Editing an antibody Fv against acyl carrier protein from Cytophagales

Target, acyl carrier protein: MIVTNKAIEKEVIRIISRTKEIKPTRLQAEARLSQDFGFDTLDLVDIILELEKNFGITIPDEVPINTVGDFIDYVASNTMRAAC

Starting Fv, numbered sequentially along each chain: VH: EVKLHQSGAELVNPGASVKISCKAPGYIFTTSAIEWVKQRPGHGLEWIGEIQPKKGQTNYNEKFKDKATFTADTSSNTAYMQLSSLTSDDSAVYYCAKIFEMYWGQGTTVTVSS VL: DIELTQSPSSMYASLGERVTITCKASQDIDDYLNWFQQKPGKSPKTLIYHADSLADGVPSRFSGSGSGQDYSLIISSLEFEDMGIYYCLQNYSEFSTFGGGTKLELK

Predicted complex (target, then binder):
Amino acid sequence: MIVTNKAIEKEVIRIISRTKEIKPTRLQAEARLSQDFGFDTLDLVDIILELEKNFGITIPDEVPINTVGDFIDYVASNTMRAAC
Amino acid sequence: EVKLHQSGAELVNPGASVKISCKAPGYIFTTSAIEWVKQRPGHGLEWIGEIQPKKGQTNYNEKFKDKATFTADTSSNTAYMQLSSLTSDDSAVYYCAKIFEMYWGQGTTVTVSS
Amino acid sequence: DIELTQSPSSMYASLGERVTITCKASQDIDDYLNWFQQKPGKSPKTLIYHADSLADGVPSRFSGSGSGQDYSLIISSLEFEDMGIYYCLQNYSEFSTFGGGTKLELK
């Protein structure tokens, strides 16, 4: 595990936690956004907007986001390119 | 302006049970966990546990898992904590709180006589 | 469980003095630390959330700092109404814990 990937994971979890008022240890990568937290489309939009703002990236509508891990994986994959 | 309203003081016998209520407006009640806190005279604050009102999921401090039981009633926007098998160590002020929203109830004093 | 160790357990301070209260966590809690003030006979009141964010309506003489395992509550110039007991709490774990408290008394 590289420090950069770990730091991105922590920050994604922090953003979700603060946006939706969830203690971060509940935000396991396999946790399902709809089934485990009851998030609807507006909840997901709230999270997406905060992630885009904080990481300077774009998360397109067609990206499949079903778990906390899906957010982490997408942000990690796209943050190194946004720095360029 | 108190957003969480708790039931009144209780004087109870050892071995009995007590049920404390915590009521909030609906738009506050379902948004996050309701957390329960104990404070004995001359002691600090102890976290008892929490309930997620929407799904009824509970987490208990191990120290209190055999003492406290949480329930929530979304139709009345009221959470409950039942304390069982009361002893003098259970005499305390009990608070409900929504810690992320920074709301605290006014406290409920439980006094276990004898 | 994550233990929070507050220091000092009690202290005396003079009006206008700078007061620092510390809270040390047994593991990294990533700034999920809150500070509360409790006056005799009253419910706790949130002063600081997310380690360093001032709650609405709290005087600016209060501030929070720290990261990882080490956090501080600072009162830049003590006022009479600041007497009471101060607690830290971690929201990192689904099993939250409080520090032991710090009683602040006028010298």

All structures and changes in binding described here were predicted by computation, not measured.

1. The predicted result of VH S32→L with VL Y32→D was a large setback. In the starting design, VL Y32 had hydrogen-bonded to target S17 and rested against target S17 and P24, while VH S32 only grazed target E21. The variant could not be placed reliably on the target. Losing the aromatic ring was a plausible cause, though the edits were not tested separately. The starting design remained the template, the best design so far and the base for the next trial.

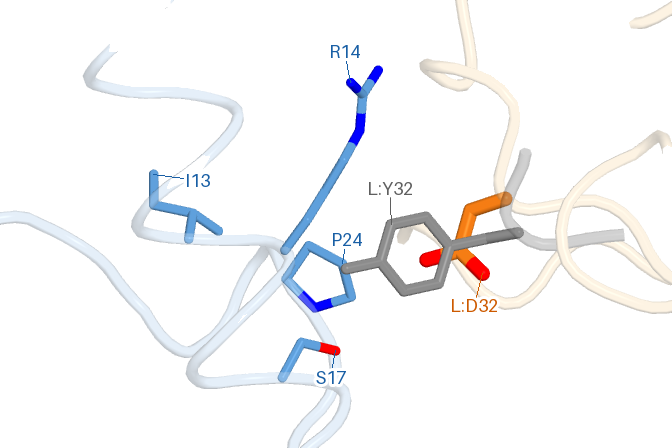
VL Y32→D is shown near target I13, R14, S17 and P24, with the old side chain gray, the new one orange and target residues blue. Here and below, any dashes link polar atoms that lie close in one sampled model; the text goes by what most predictions agree on, which may be fewer bonds.

2. The variant with VH Q57→L and VL N91→G was compared with the template, and its predicted binding was judged worse. VH 57 traded a faint contact with target R26 for one with target D36, and VL 91 stayed at the fringe of target K23 and P24. Nearby, VL Y32 lost its hydrogen bond to target S17, while VL Y92 and E94 gained contacts. These mixed changes did not clearly explain the result, and neither edit was kept.

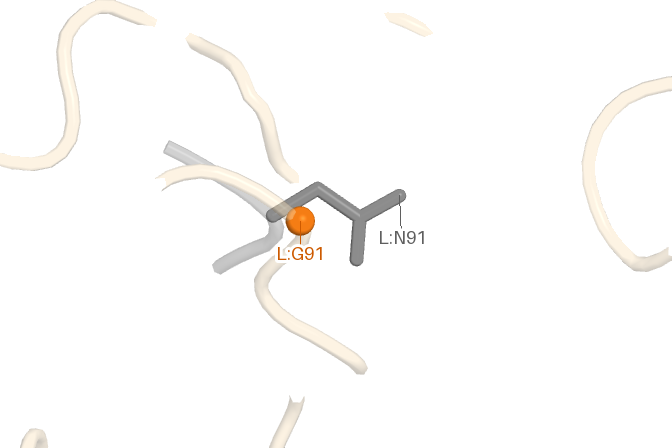
VL N91→G is shown with no target residue close enough to be drawn.

3. The variant with VH E50→D and VL N91→Y looked, in the model, like a better binder than the template. The shorter acid at VH 50 kept the salt bridge to target K23, and VL 91 still only brushed target K23 and P24. Elsewhere, VH S32 gained a hydrogen bond to target E21, while VL D30 lost its salt bridge to target R14 and VL Y32 its hydrogen bond to target S17. The benefit may have come from a subtle resettling of the interface. Both edits entered the template.

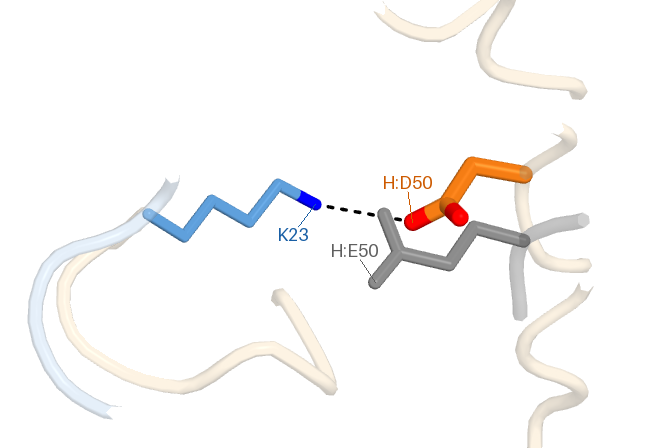
VH E50→D is shown beside target K23.

4. For VH Q57→E with VH F100→R, the computation gave much weaker binding. VH F100 had lain against target E21, I22 and K23, and VH Q57 had hydrogen-bonded to target R26. No dependable bound structure emerged. Arginine may have been a poor substitute for a nonpolar ring beside the positive target K23, but VH E57 could also have contributed. The template was unchanged.

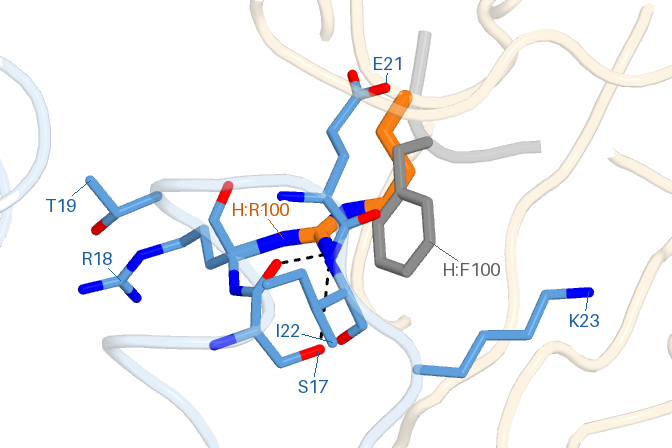
VH F100→R is shown with target S17 to T19 and E21 to K23.

5. When VL D30→T and VL Y92→P were introduced, the predicted verdict for binding was severe impairment. VL D30 had formed a salt bridge with target K10. VL Y92 had covered target P24 and T25, with a hydrogen bond between its backbone and that of T25. The new arrangement was too uncertain to read. Threonine lacks the charge, and proline lacks both the aromatic ring and a backbone NH, so either edit could have hurt. Both were dropped.

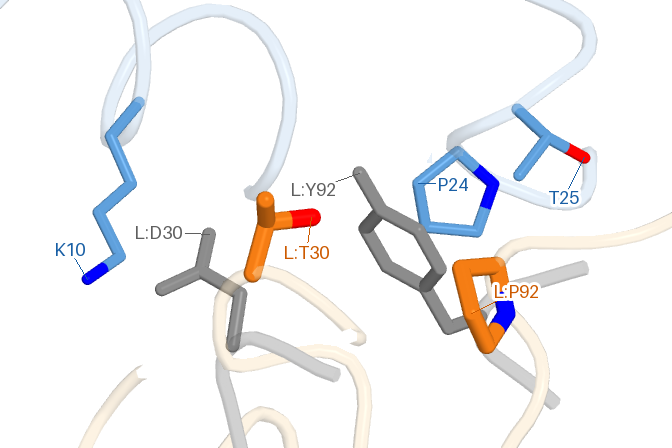
VL Y92→P and VL D30→T are shown with target K10, P24 and T25.

6. With VH I99→V and VL Y92→S, the modelled complex weakened greatly. VL S92 scarcely reached target P24 and T25, where the tyrosine had fitted closely, and VL E94 lost its backbone hydrogen bond to target T25. VH 99 remained marginal, skimming target E21 instead of K23. New salt bridges from VH K55 and K98 did not rescue the pair, which suggested that the ring at VL 92 mattered. The template stood.

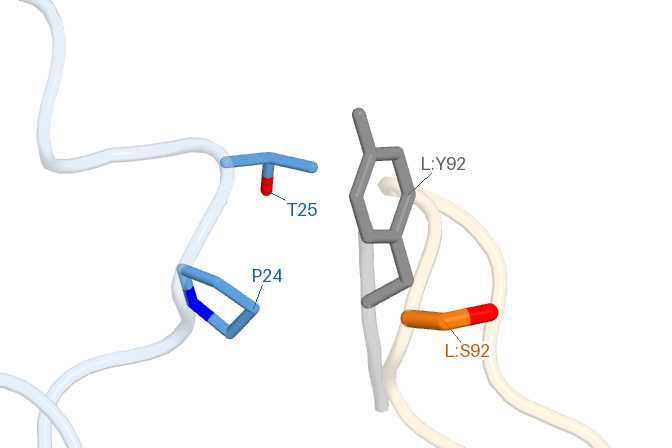
VL Y92→S is shown beside target P24 and T25.

7. The predicted result of VH I99→R with VL S53→K was an improvement. Where isoleucine had only grazed target K23, VH R99 lay along target E21 and K23 and hydrogen-bonded to the E21 backbone. VH K98 also gained a salt bridge to target E21. The arginine's reach apparently outweighed the like charge of target K23 nearby. VL 53 made no lasting contact before or after, though an indirect contribution remained possible. Both edits were carried forward.

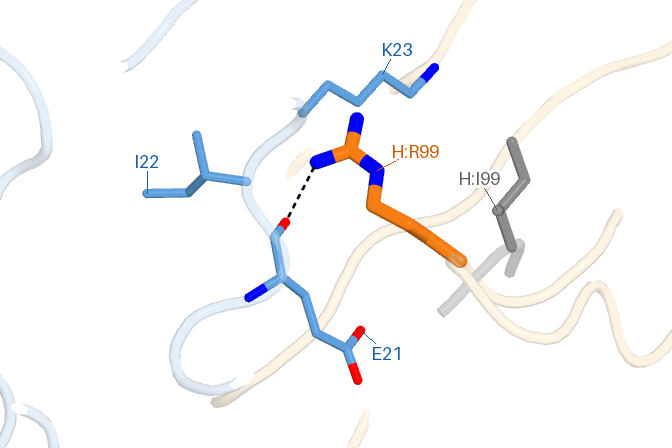
VH I99→R is shown with target E21, I22 and K23.

8. The variant with VL D30→E and VL S93→N was set against the template, and its computed binding was judged far worse. In this template VL D30 formed salt bridges with target K10 and R14, whereas VL E30 kept only a faint contact with K10. VL 93 stayed peripheral to target K23 and T25. Since the charge was preserved, the length of the acid seemed to matter at this helix. Neither edit was kept.

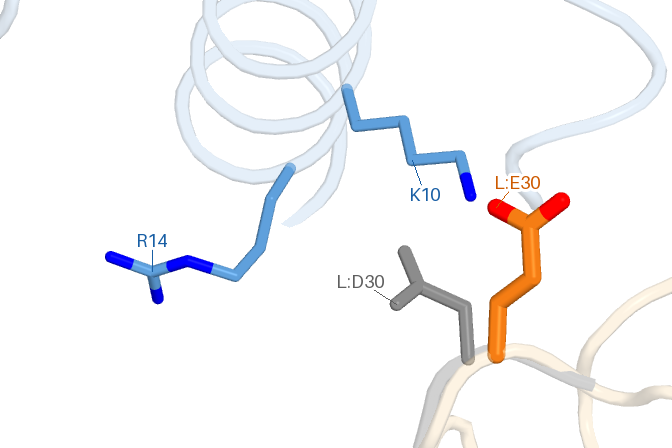
VL D30→E is shown with target K10 and R14.

9. The variant with VH E35→D and VL E94→W looked like a much worse binder than the template in the prediction. VH D35 lost the salt bridge to target K23, probably because it was too short, although the same shortening had been tolerated at VH 50. VL W94 still leaned on target R26, but its backbone hydrogen bond moved from target T25 to K23. VH Q52 and Q57 also lost hydrogen bonds. The template was retained.

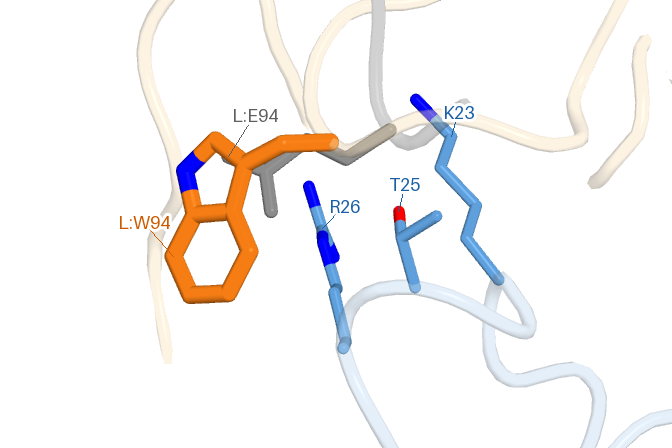
VL E94→W is shown with target K23, T25 and R26.

10. For VH Q57→L with VL S96→L, the computation gave tighter binding. VH 57 gave up hydrogen bonds to target R26 and the D36 backbone and settled against target F37, a natural partner for leucine. VL 96 exchanged a hydrogen bond to target K23 for close packing, presumably along the lysine's hydrocarbon stem. VH Q57→L had been part of the setback in trial 2, so its partner edit or the changed template probably mattered. Both leucines joined the template.

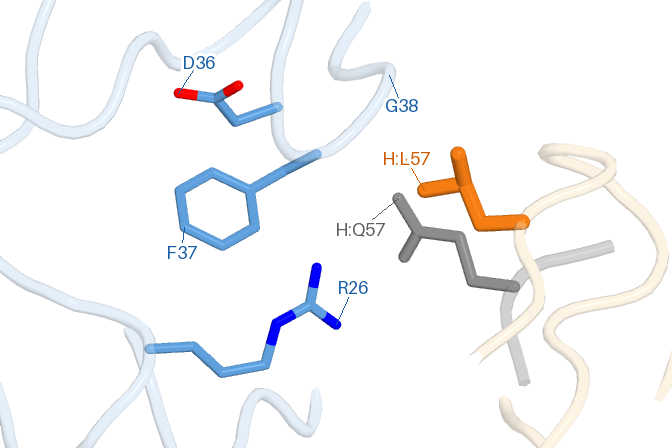
VH Q57→L is shown with target R26, D36, F37 and G38.

11. When VH F100→Y and VL D30→Y were introduced, the computed verdict was a large impairment. VH F100 had nestled against target E21 to K23, and VL D30 had contacted target K10 and paired with the charge of target R14. The model found no convincing placement for the variant. The added hydroxyl at VH 100 may not have fitted, or losing the acid at VL 30 may have been enough. Both edits were discarded.

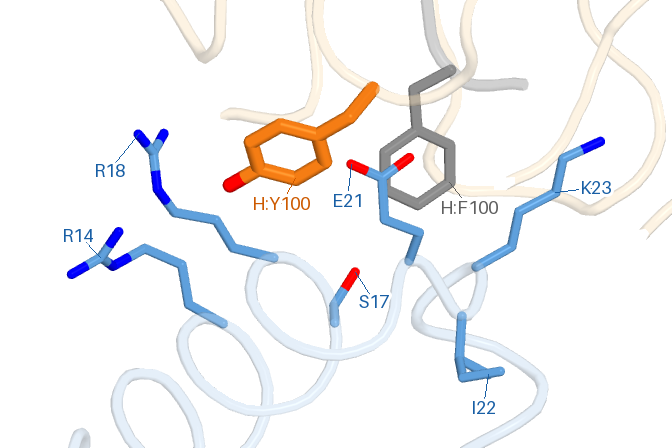
VH F100→Y is shown with target R14, S17, R18 and E21 to K23.

12. With VH R99→K and VL Y92→K, the complex was predicted to weaken sharply. The edits removed the arginine that bonded to the backbone of target E21 and the ring that covered target P24 and T25. No trustworthy structure showed what replaced those contacts. A flexible, charged lysine was probably a poor match for the proline surface, though the two effects could not be separated. The template stayed as it was.

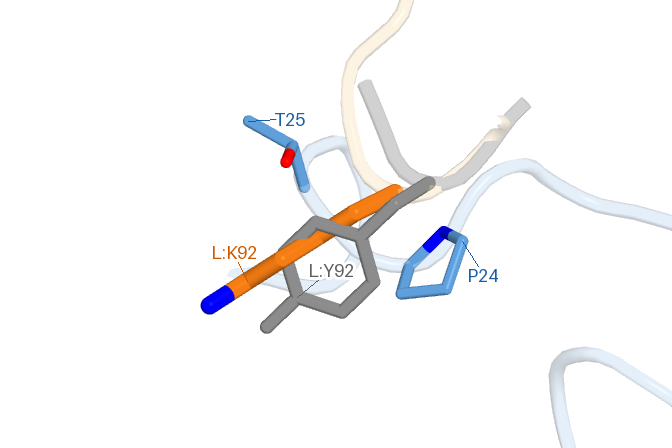
VL Y92→K is shown beside target P24 and T25.

13. The predicted result of VH R99→E with VL L96→S was a large setback. VH R99 had sat near the like charges of target K23 and R26. VH E99 formed a salt bridge with R26 and bonded to the backbone of target K23 instead of E21, while VL S96 returned from packing against K23 to hydrogen bonding. However, the Fv shifted, and VH S32 and K55 lost hydrogen bonds to target E21 and G38, respectively. Better local charge pairing seemed to come at the expense of the wider fit. Neither edit was kept.

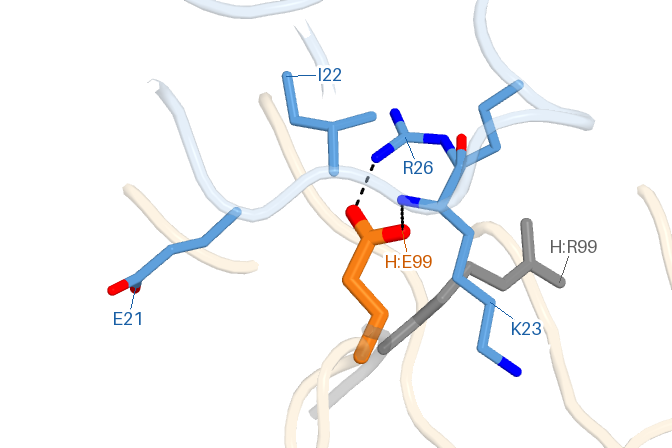
VH R99→E is shown with target E21 to K23 and R26, with the old binder laid onto the new pose.

14. The variant with VH T31→R and VH L57→F was compared with the template, and its predicted binding was judged about equivalent. VH 31 only skimmed target E21 with either side chain. VH F57 kept the contact with target F37 and extended it to target G38, suggesting room for a larger nonpolar group without evident benefit. The template was not replaced.

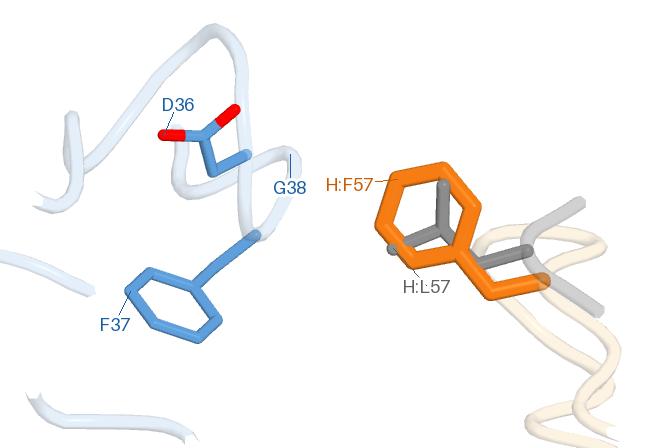
VH L57→F is shown with target D36, F37 and G38.

15. The variant with VH L57→F and VH F100→K looked, as modelled, like a far worse binder than the template. VH K100 still met target E21 but lost the ring's contacts with target I22 and K23. VH F57 lay against target D36 instead of F37, and VH K55 lost its bonds to target G38 and D43. Because VH F57 had been tolerated in trial 14, the lysine was the likelier cause. Both edits were dropped.

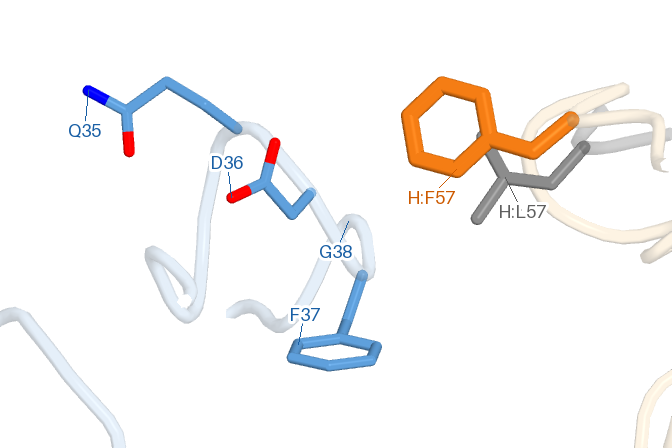
VH L57→F is shown with target Q35, D36, F37 and G38.

16. For VL D28→N with VL D30→G, the computation gave much weaker binding. VL D28 had formed a salt bridge with target K10, and VL D30 with target R14. Neither replacement held any persistent contact, which suggested that this basic face of the helix needed acidic partners. The template was unchanged.

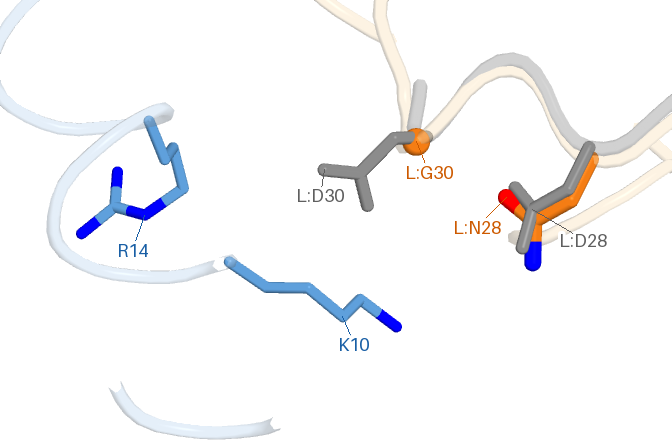
VL D30→G and VL D28→N are shown with target K10 and R14.

The best design was the template from trial 10, carrying VH E50→D, Q57→L and I99→R, and VL S53→K, N91→Y and S96→L. Its interface was modelled with confidence, and it was predicted to bind far better than the starting Fv.

Final sequence: VH: EVKLHQSGAELVNPGASVKISCKAPGYIFTTSAIEWVKQRPGHGLEWIGDIQPKKGLTNYNEKFKDKATFTADTSSNTAYMQLSSLTSDDSAVYYCAKRFEMYWGQGTTVTVSS VL: DIELTQSPSSMYASLGERVTITCKASQDIDDYLNWFQQKPGKSPKTLIYHADKLADGVPSRFSGSGSGQDYSLIISSLEFEDMGIYYCLQYYSEFLTFGGGTKLELK

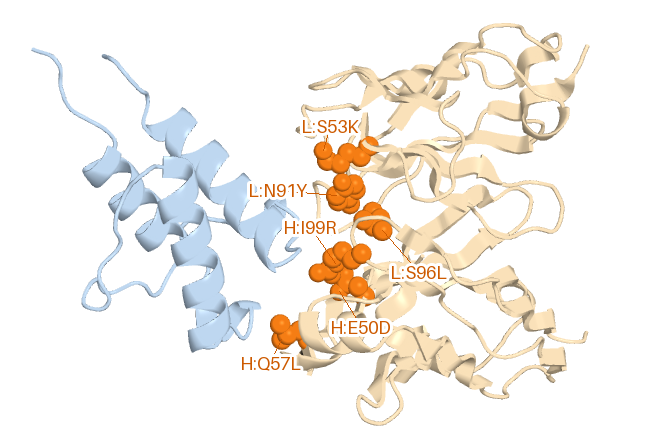
The whole final complex is shown with the target pale blue, the binder pale orange and the side chains that differ from the start as orange spheres.

The predictions favored a binder that enclosed the target stretch from E21 to R26. Target K23 was paired with the acids VH E35 and D50 and flanked by nonpolar VH F100 and VL L96. Target E21 was held by VH S32, K98 and R99, and the rings of VL Y32 and Y92 covered target P24. Beyond this core, the predictions favored aspartates at VL 28 and 30 facing target K10 and R14, a nonpolar side chain at VH 57 against target F37, and VH K55 opposite target D43.

They disfavored replacing the aromatic residues at VH 100, VL 32 and VL 92, lengthening or neutralizing VL D30, shortening VH E35, and exchanging VH R99 for lysine or glutamate. Every edit was tested in a pair, so these preferences were inferences, firmest at VH 100, VL 30 and VL 92, where several different replacements all accompanied large predicted losses.